Q: A lone serine sits among the lysines, arginines and prolines of this site on a bacterial KANL3/Tex30 alpha/beta hydrolase-like domain-containing protein.

The target is: MTDSFEVEGRPVSWVRDGALRGRPMVVLAHGAGAPYTHPFMVGAAEGLAARGCCVVRFHFPYMEAAQREGKKKGPDPQRRLLATWRAMLDRAVAMRGRGPLVIGGKSMGGRMASMLLAAGDAPEAVGAVYLGYPLHPPGKPEKLRADHLADVPVPQLFVQGAKDKLCDPARLRPVLRKLKDVEHLELEGADHSLARSRKTPMAEADVWLDAVADFVRRVSA

The starting 67-residue minibinder is: SDKADLASLGVTPQQQQDLIDAIENEKGYDEAFASARSNSTDPDKFTLLAEFALDMADSADFRRRAR

The predicted pose of the binder on its target:
């Protein structure tokens, strides 16, 4: 199922994988440089759908424009990223009704979900999943993007590559210890792509797909 | 160190400053970002530049509100 709508007059599109009825819904945002058609995003959606989820992927406006125009564009300002997240959630709620929703995403997309949650702007969500949370800039591991995470009112799952340049495990662990309801899966040998090799981005994906699907089932009950 | 990481992406100090200025002035962002990412199609390099741009935008927004 594919459809589109507008955010601030800018078109965006979404796609749904898996049956809607009787399944938890997971809404996943893409990372900064990859559309929802990227093999990682497709693999995540198909893999979770095979594990009993209804998965929604969507574009932020800059990415939709980039795809339609055949150009690469930098991200929307944060305000627009968050507005798009909220607008997508409105549509997911309309499809799902009062059923449980889990939200998250790859890299930037997951971080924007965490910020929406921390602001109280996603009260429908029952859990959050971060696929490569971008905790700090590379080379500035002390500049953490974490102050809001304690304000996220739902269980959070962090799926992180042990060699992720944007999330040093030694910096992440103290942050996680301060959170009340958090789970962490560290992928040995994996980088920011959650893979050991760019040539096979989904080769180790069963491990984290199983963990994410289990987390989604648990928080949706 | 983040400046060193941007240099490894082929982003010159001038391109970095042009991007910061475009973000601060809310004008010319698409052009400045395109210039800074030129010669790279690597998704990881794009991610690094995008996160840098978001960090700069947050800083600029804070300064504008503080005025």

How do they meet?

A: The binder's fourth helix lies near that serine, target S107. Its third helix meets target loop K72 to P75, and its first meets target loop P138 to K140. Every structure here, and every gain, loss or tie, is computed rather than measured. Each variant is compared with the template, the best design so far.

Q: Does D42E raise, lower or preserve binding?

A: It is predicted to preserve it. The binder's loop aspartate has no steady partner, and the longer glutamate only grazes target K165. The template keeps D42.

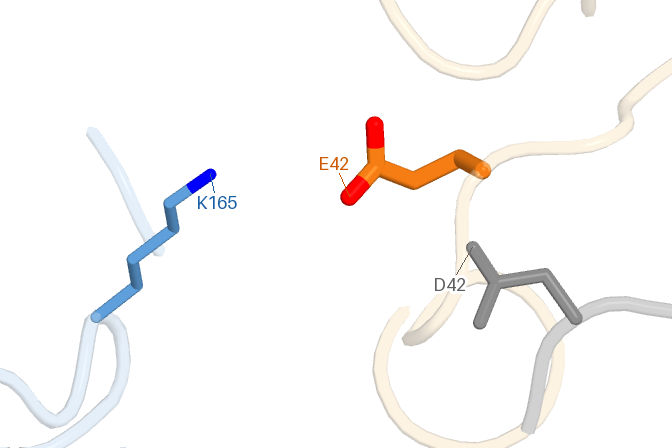
D42E beside target K165, with the old side chain gray, the new one orange and target residues blue. Each close-up shows one of several predicted models, with close polar atoms joined by dashes; the description keeps to bonds found in a majority of the models.

Q: Tell me whether D44S affects binding.

A: It seems to: predicted binding weakens. D44, on the fourth helix, forms a salt bridge with target R198. With serine the binder cannot be placed reliably, perhaps for want of that charge pair.

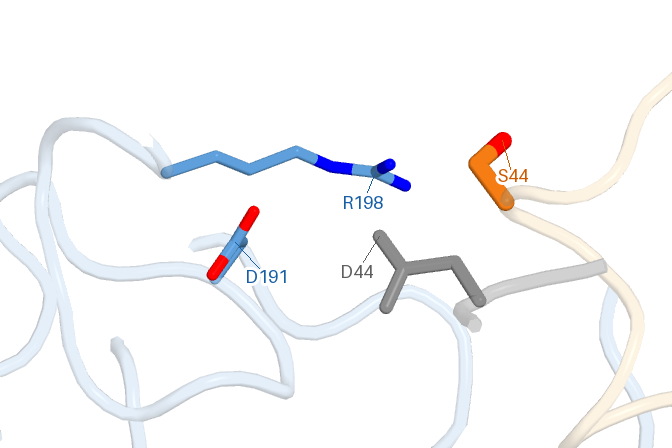
D44S with target D191 and R198.

Q: With D55L, should we expect the binder to improve?

A: No, expect a decline. D55, also on the fourth helix, pairs with target R145, which leucine cannot do. That may be the cost, though the variant's placement is uncertain.

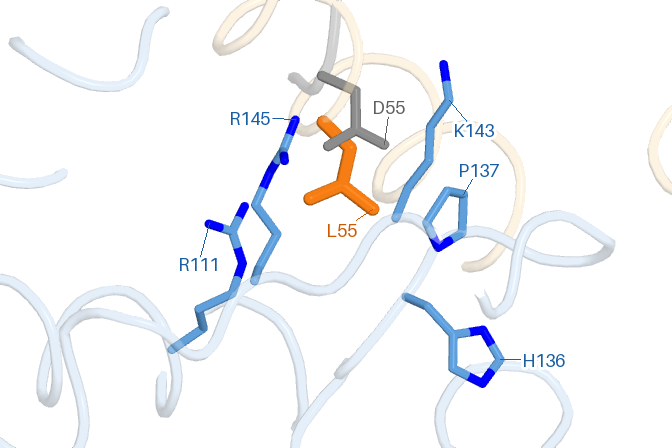
D55L among target R111, H136, P137, K143 and R145.

Q: Would D44E tighten or loosen the grip?

A: Loosen it, by prediction, and no dependable binding arrangement emerges. Glutamate keeps the charge, so the bridge to target R198 may also depend on aspartate's shorter reach.

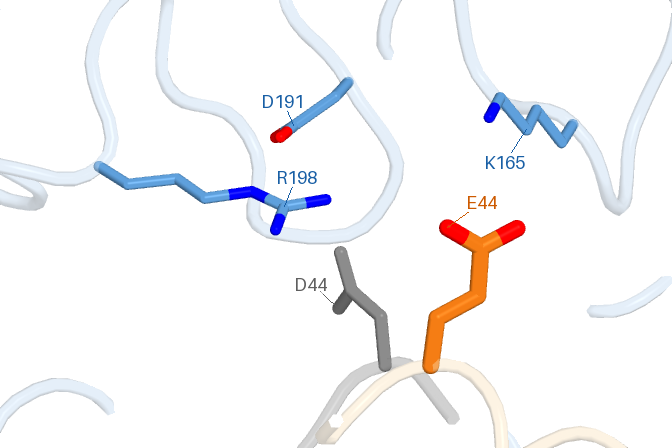
D44E with target K165, D191 and R198.

Q: Indicate whether T47I raises, lowers or preserves binding.

A: It lowers predicted binding. From the fourth helix, T47 brushes target G33, S107, L166 and H192. Isoleucine may be too bulky or nonpolar there, but its contacts are unresolved. The starting design remains the template.

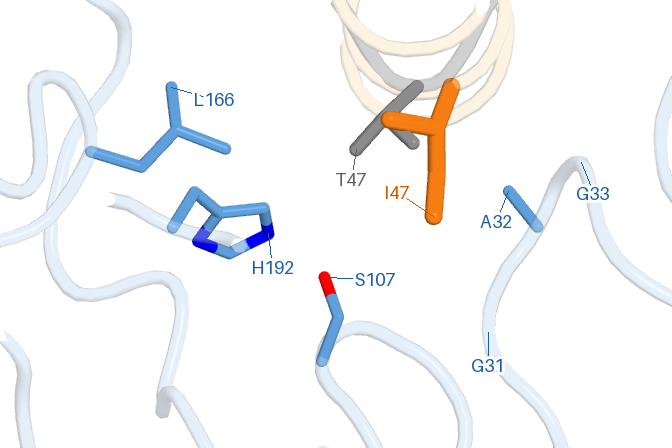
T47I near target G31, A32, G33, S107, L166 and H192.

Q: Does D5I affect how the binder binds?

A: It seems to: modelled binding improves, and I5 enters the template. On the first helix, D5 rests against target P138 and hydrogen-bonds to the G139 backbone. Isoleucine instead lies against G139 and K140, whose long carbon chain plausibly suits a nonpolar neighbor.

Elsewhere, binder E51 gains a hydrogen bond to target S107 and contact with L166. Target A32 exchanges binder F46 for A50, and binder D55 loses its bridge to target R145.

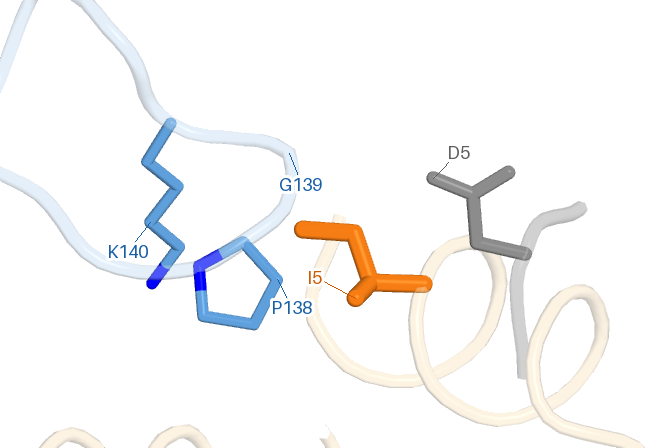
D5I beside target P138, G139 and K140.

Q: If we introduce D30Y, should we expect improvement?

A: No, a decline is expected. In this template, D30 on the third helix only skims target K73. Tyrosine gains a hydrogen bond to target D76, so the contacts don't explain the loss.

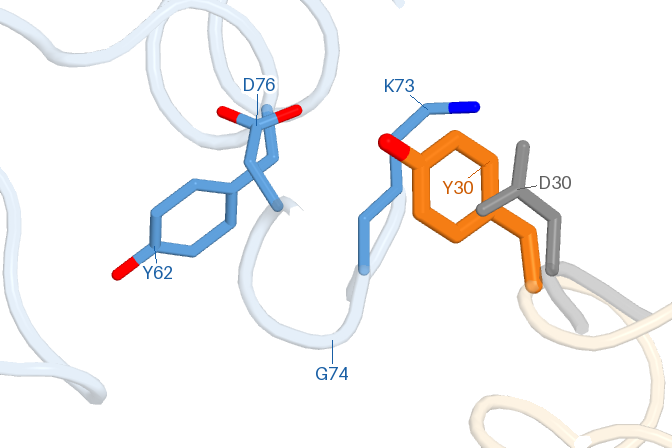
D30Y with target Y62, K73, G74 and D76.

Q: Would D58G tighten or loosen the hold?

A: Loosen it, in the prediction. D58, on the fourth helix, has slight contact with target Q78. Glycine has no steady contact, and binder F46 loses touch with target K72. Glycine's flexibility may unsettle the helix.

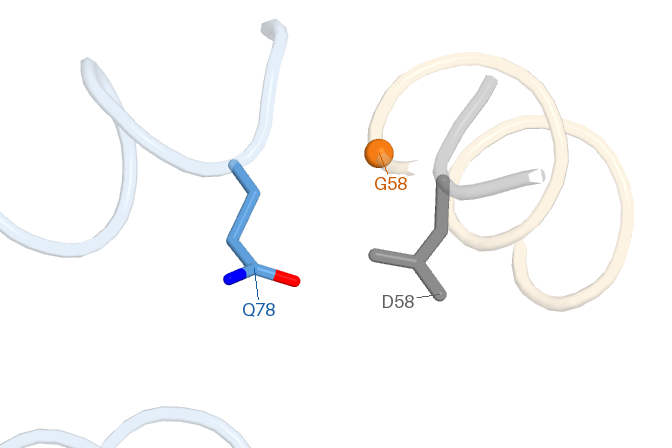
D58G near target Q78.

Q: Does Y29F/F46L raise, lower or preserve binding?

A: It lowers predicted binding sharply. Y29, on the third helix, sits against target G74 and hydrogen-bonds to the P75 backbone, while F46, on the fourth, contacts target G33 and K72. The replacements remove a hydroxyl and an aromatic ring, and the binder finds no convincing position. Either or both could be responsible.

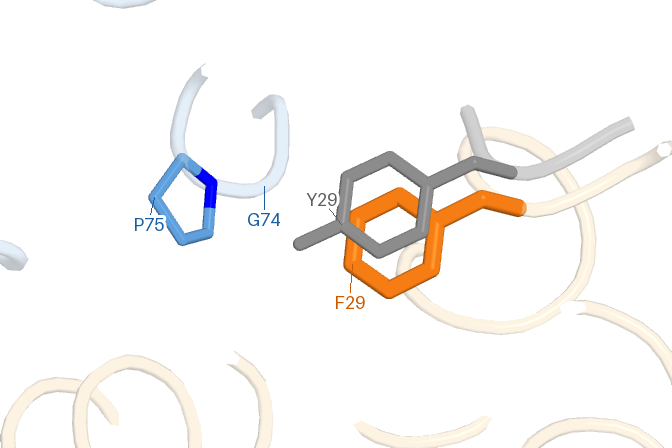
Y29F beside target G74 and P75.

Q: Tell me whether D55T affects binding.

A: Apparently so: computed binding weakens. Binder D55 now touches target P137 and forms salt bridges with K140 and K143. Threonine keeps P137 and hydrogen-bonds to target R145, probably too little to repay the lost bridges.

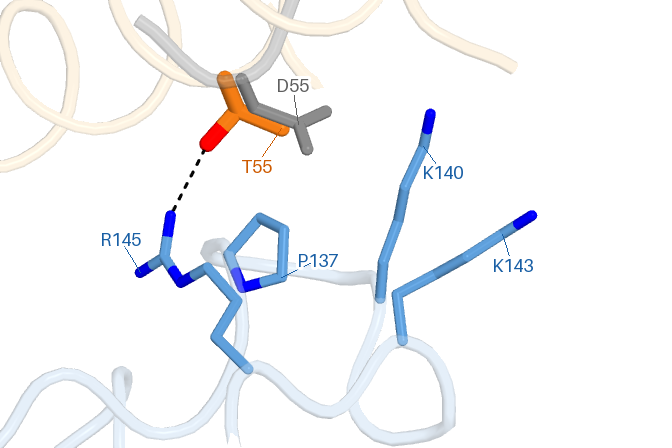
D55T among target P137, K140, K143 and R145.

Q: Should we expect D58E to improve the binder?

A: Yes, improvement is expected, and E58 joins the template. Where aspartate only grazes target Q78, glutamate forms a salt bridge with R111 on a target helix. The extra methylene seems to bring the charge within reach.

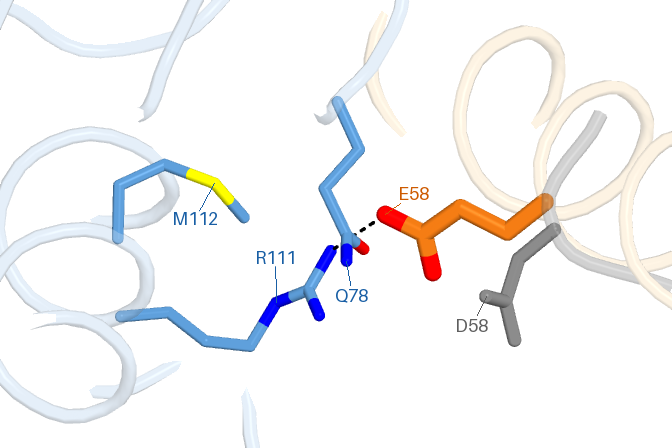
D58E with target Q78, R111 and M112.

Q: Would S40I/D55Y tighten or loosen the grip?

A: Tighten it, as modelled, and both carry forward. Binder loop position 40 has no steady contact before or after. Y55 gives up the salt bridges to target K140 and K143 and lies against P137 and K140. Binder F52 gains contact with target P137, while binder S59 loses a hydrogen bond to target K143.

A broad ring may suit this proline and lysine surface better than leucine or threonine, but neither replacement is tested alone, so the credit cannot be assigned.

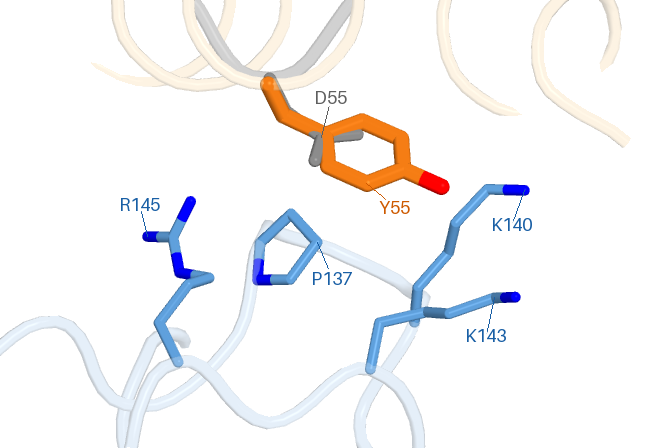
D55Y among target P137, K140, K143 and R145.

Q: Indicate whether E58Q raises, lowers or preserves binding.

A: It greatly lowers predicted binding. The salt bridge to target R111 gives way to glancing contacts with Q78, R111 and R145, and binder L54 loses target L81. Glutamine is about glutamate's size, which suggests that charge matters here as well as reach.

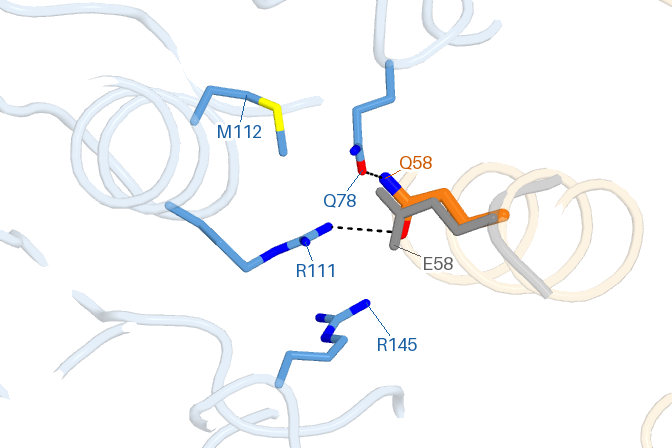
E58Q with target Q78, R111, M112 and R145.

Q: Does R37A affect binding?

A: It seems to: predicted binding improves, and the template takes A37. Both side chains contact target K72 from the third helix. The backbone of binder I40 now hydrogen-bonds to that lysine, though binder F52 loses target P137. Removing a bulky positive neighbor may let K72 settle in.

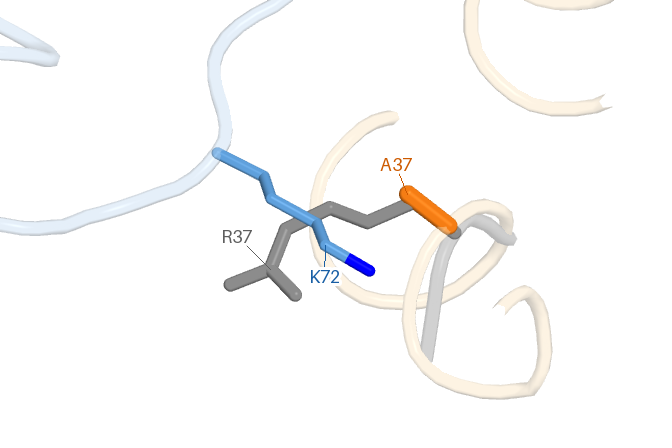
R37A beside target K72.

Q: If we introduce E26Q, should the binder improve?

A: No, expect no meaningful change. Neither side chain at this binder loop position holds a target contact. Binder F52 regains target P137 without evident benefit, and E26 stays.

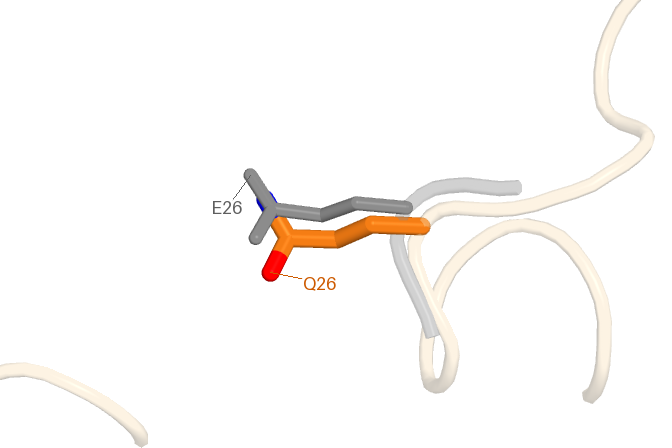
E26Q, with no target residue near enough to draw.

Q: Would I40Y tighten or loosen the hold?

A: The prediction is a looser hold. Both residues hydrogen-bond to target K72 through the backbone, so the contacts leave the decline unexplained.

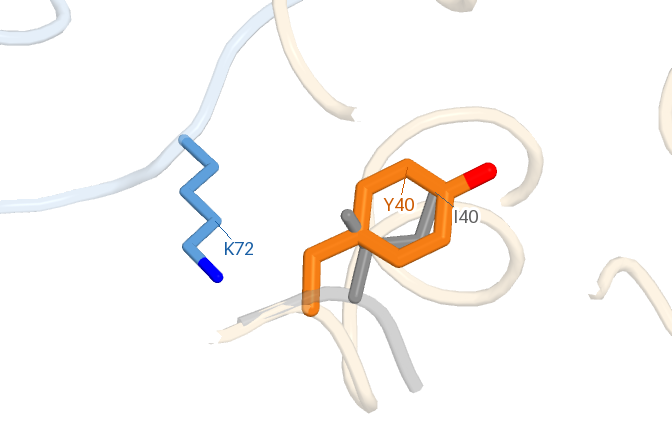
I40Y beside target K72.

Q: Which design ranks highest overall?

A: The one carrying D5I/R37A/S40I/D55Y/D58E. It is predicted to bind far better than the start, with a confidently modelled interface.

Its sequence is: SDKAILASLGVTPQQQQDLIDAIENEKGYDEAFASAASNITDPDKFTLLAEFALYMAESADFRRRAR

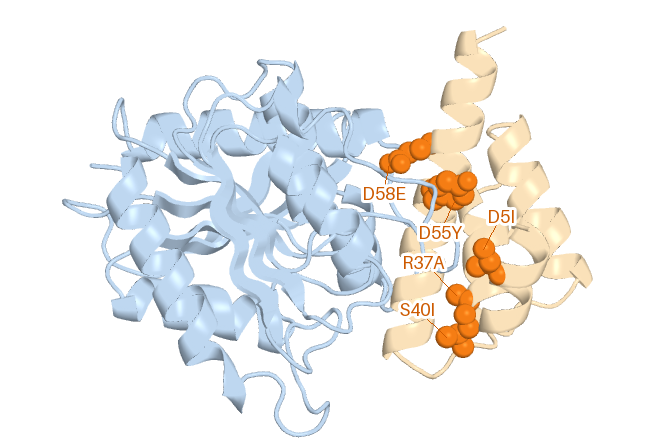
The final complex, with the target pale blue, the binder pale orange and side chains that differ from the start as orange spheres.

Q: What does this target want from a binder?

A: The predictions favor acids of suitable length along the fourth helix: short D44 for target R198 and longer E58 for target R111. Binder E51, never varied, engages target S107 and R145 between them.

They also favor nonpolar surface against the target's loops, with I5 on target G139 and K140, and small A37 beside target K72. Y55 lies on target P137, though it is favored only together with I40. Binder Y29 and F46 are best kept, and F33, L48, A50, F52 and L54 supply further packing, untested by replacement.

The predictions argue against neutralizing binder positions 44 or 58, lengthening D44, or placing isoleucine at 47, leucine or threonine at 55, or tyrosine at 30 or 40.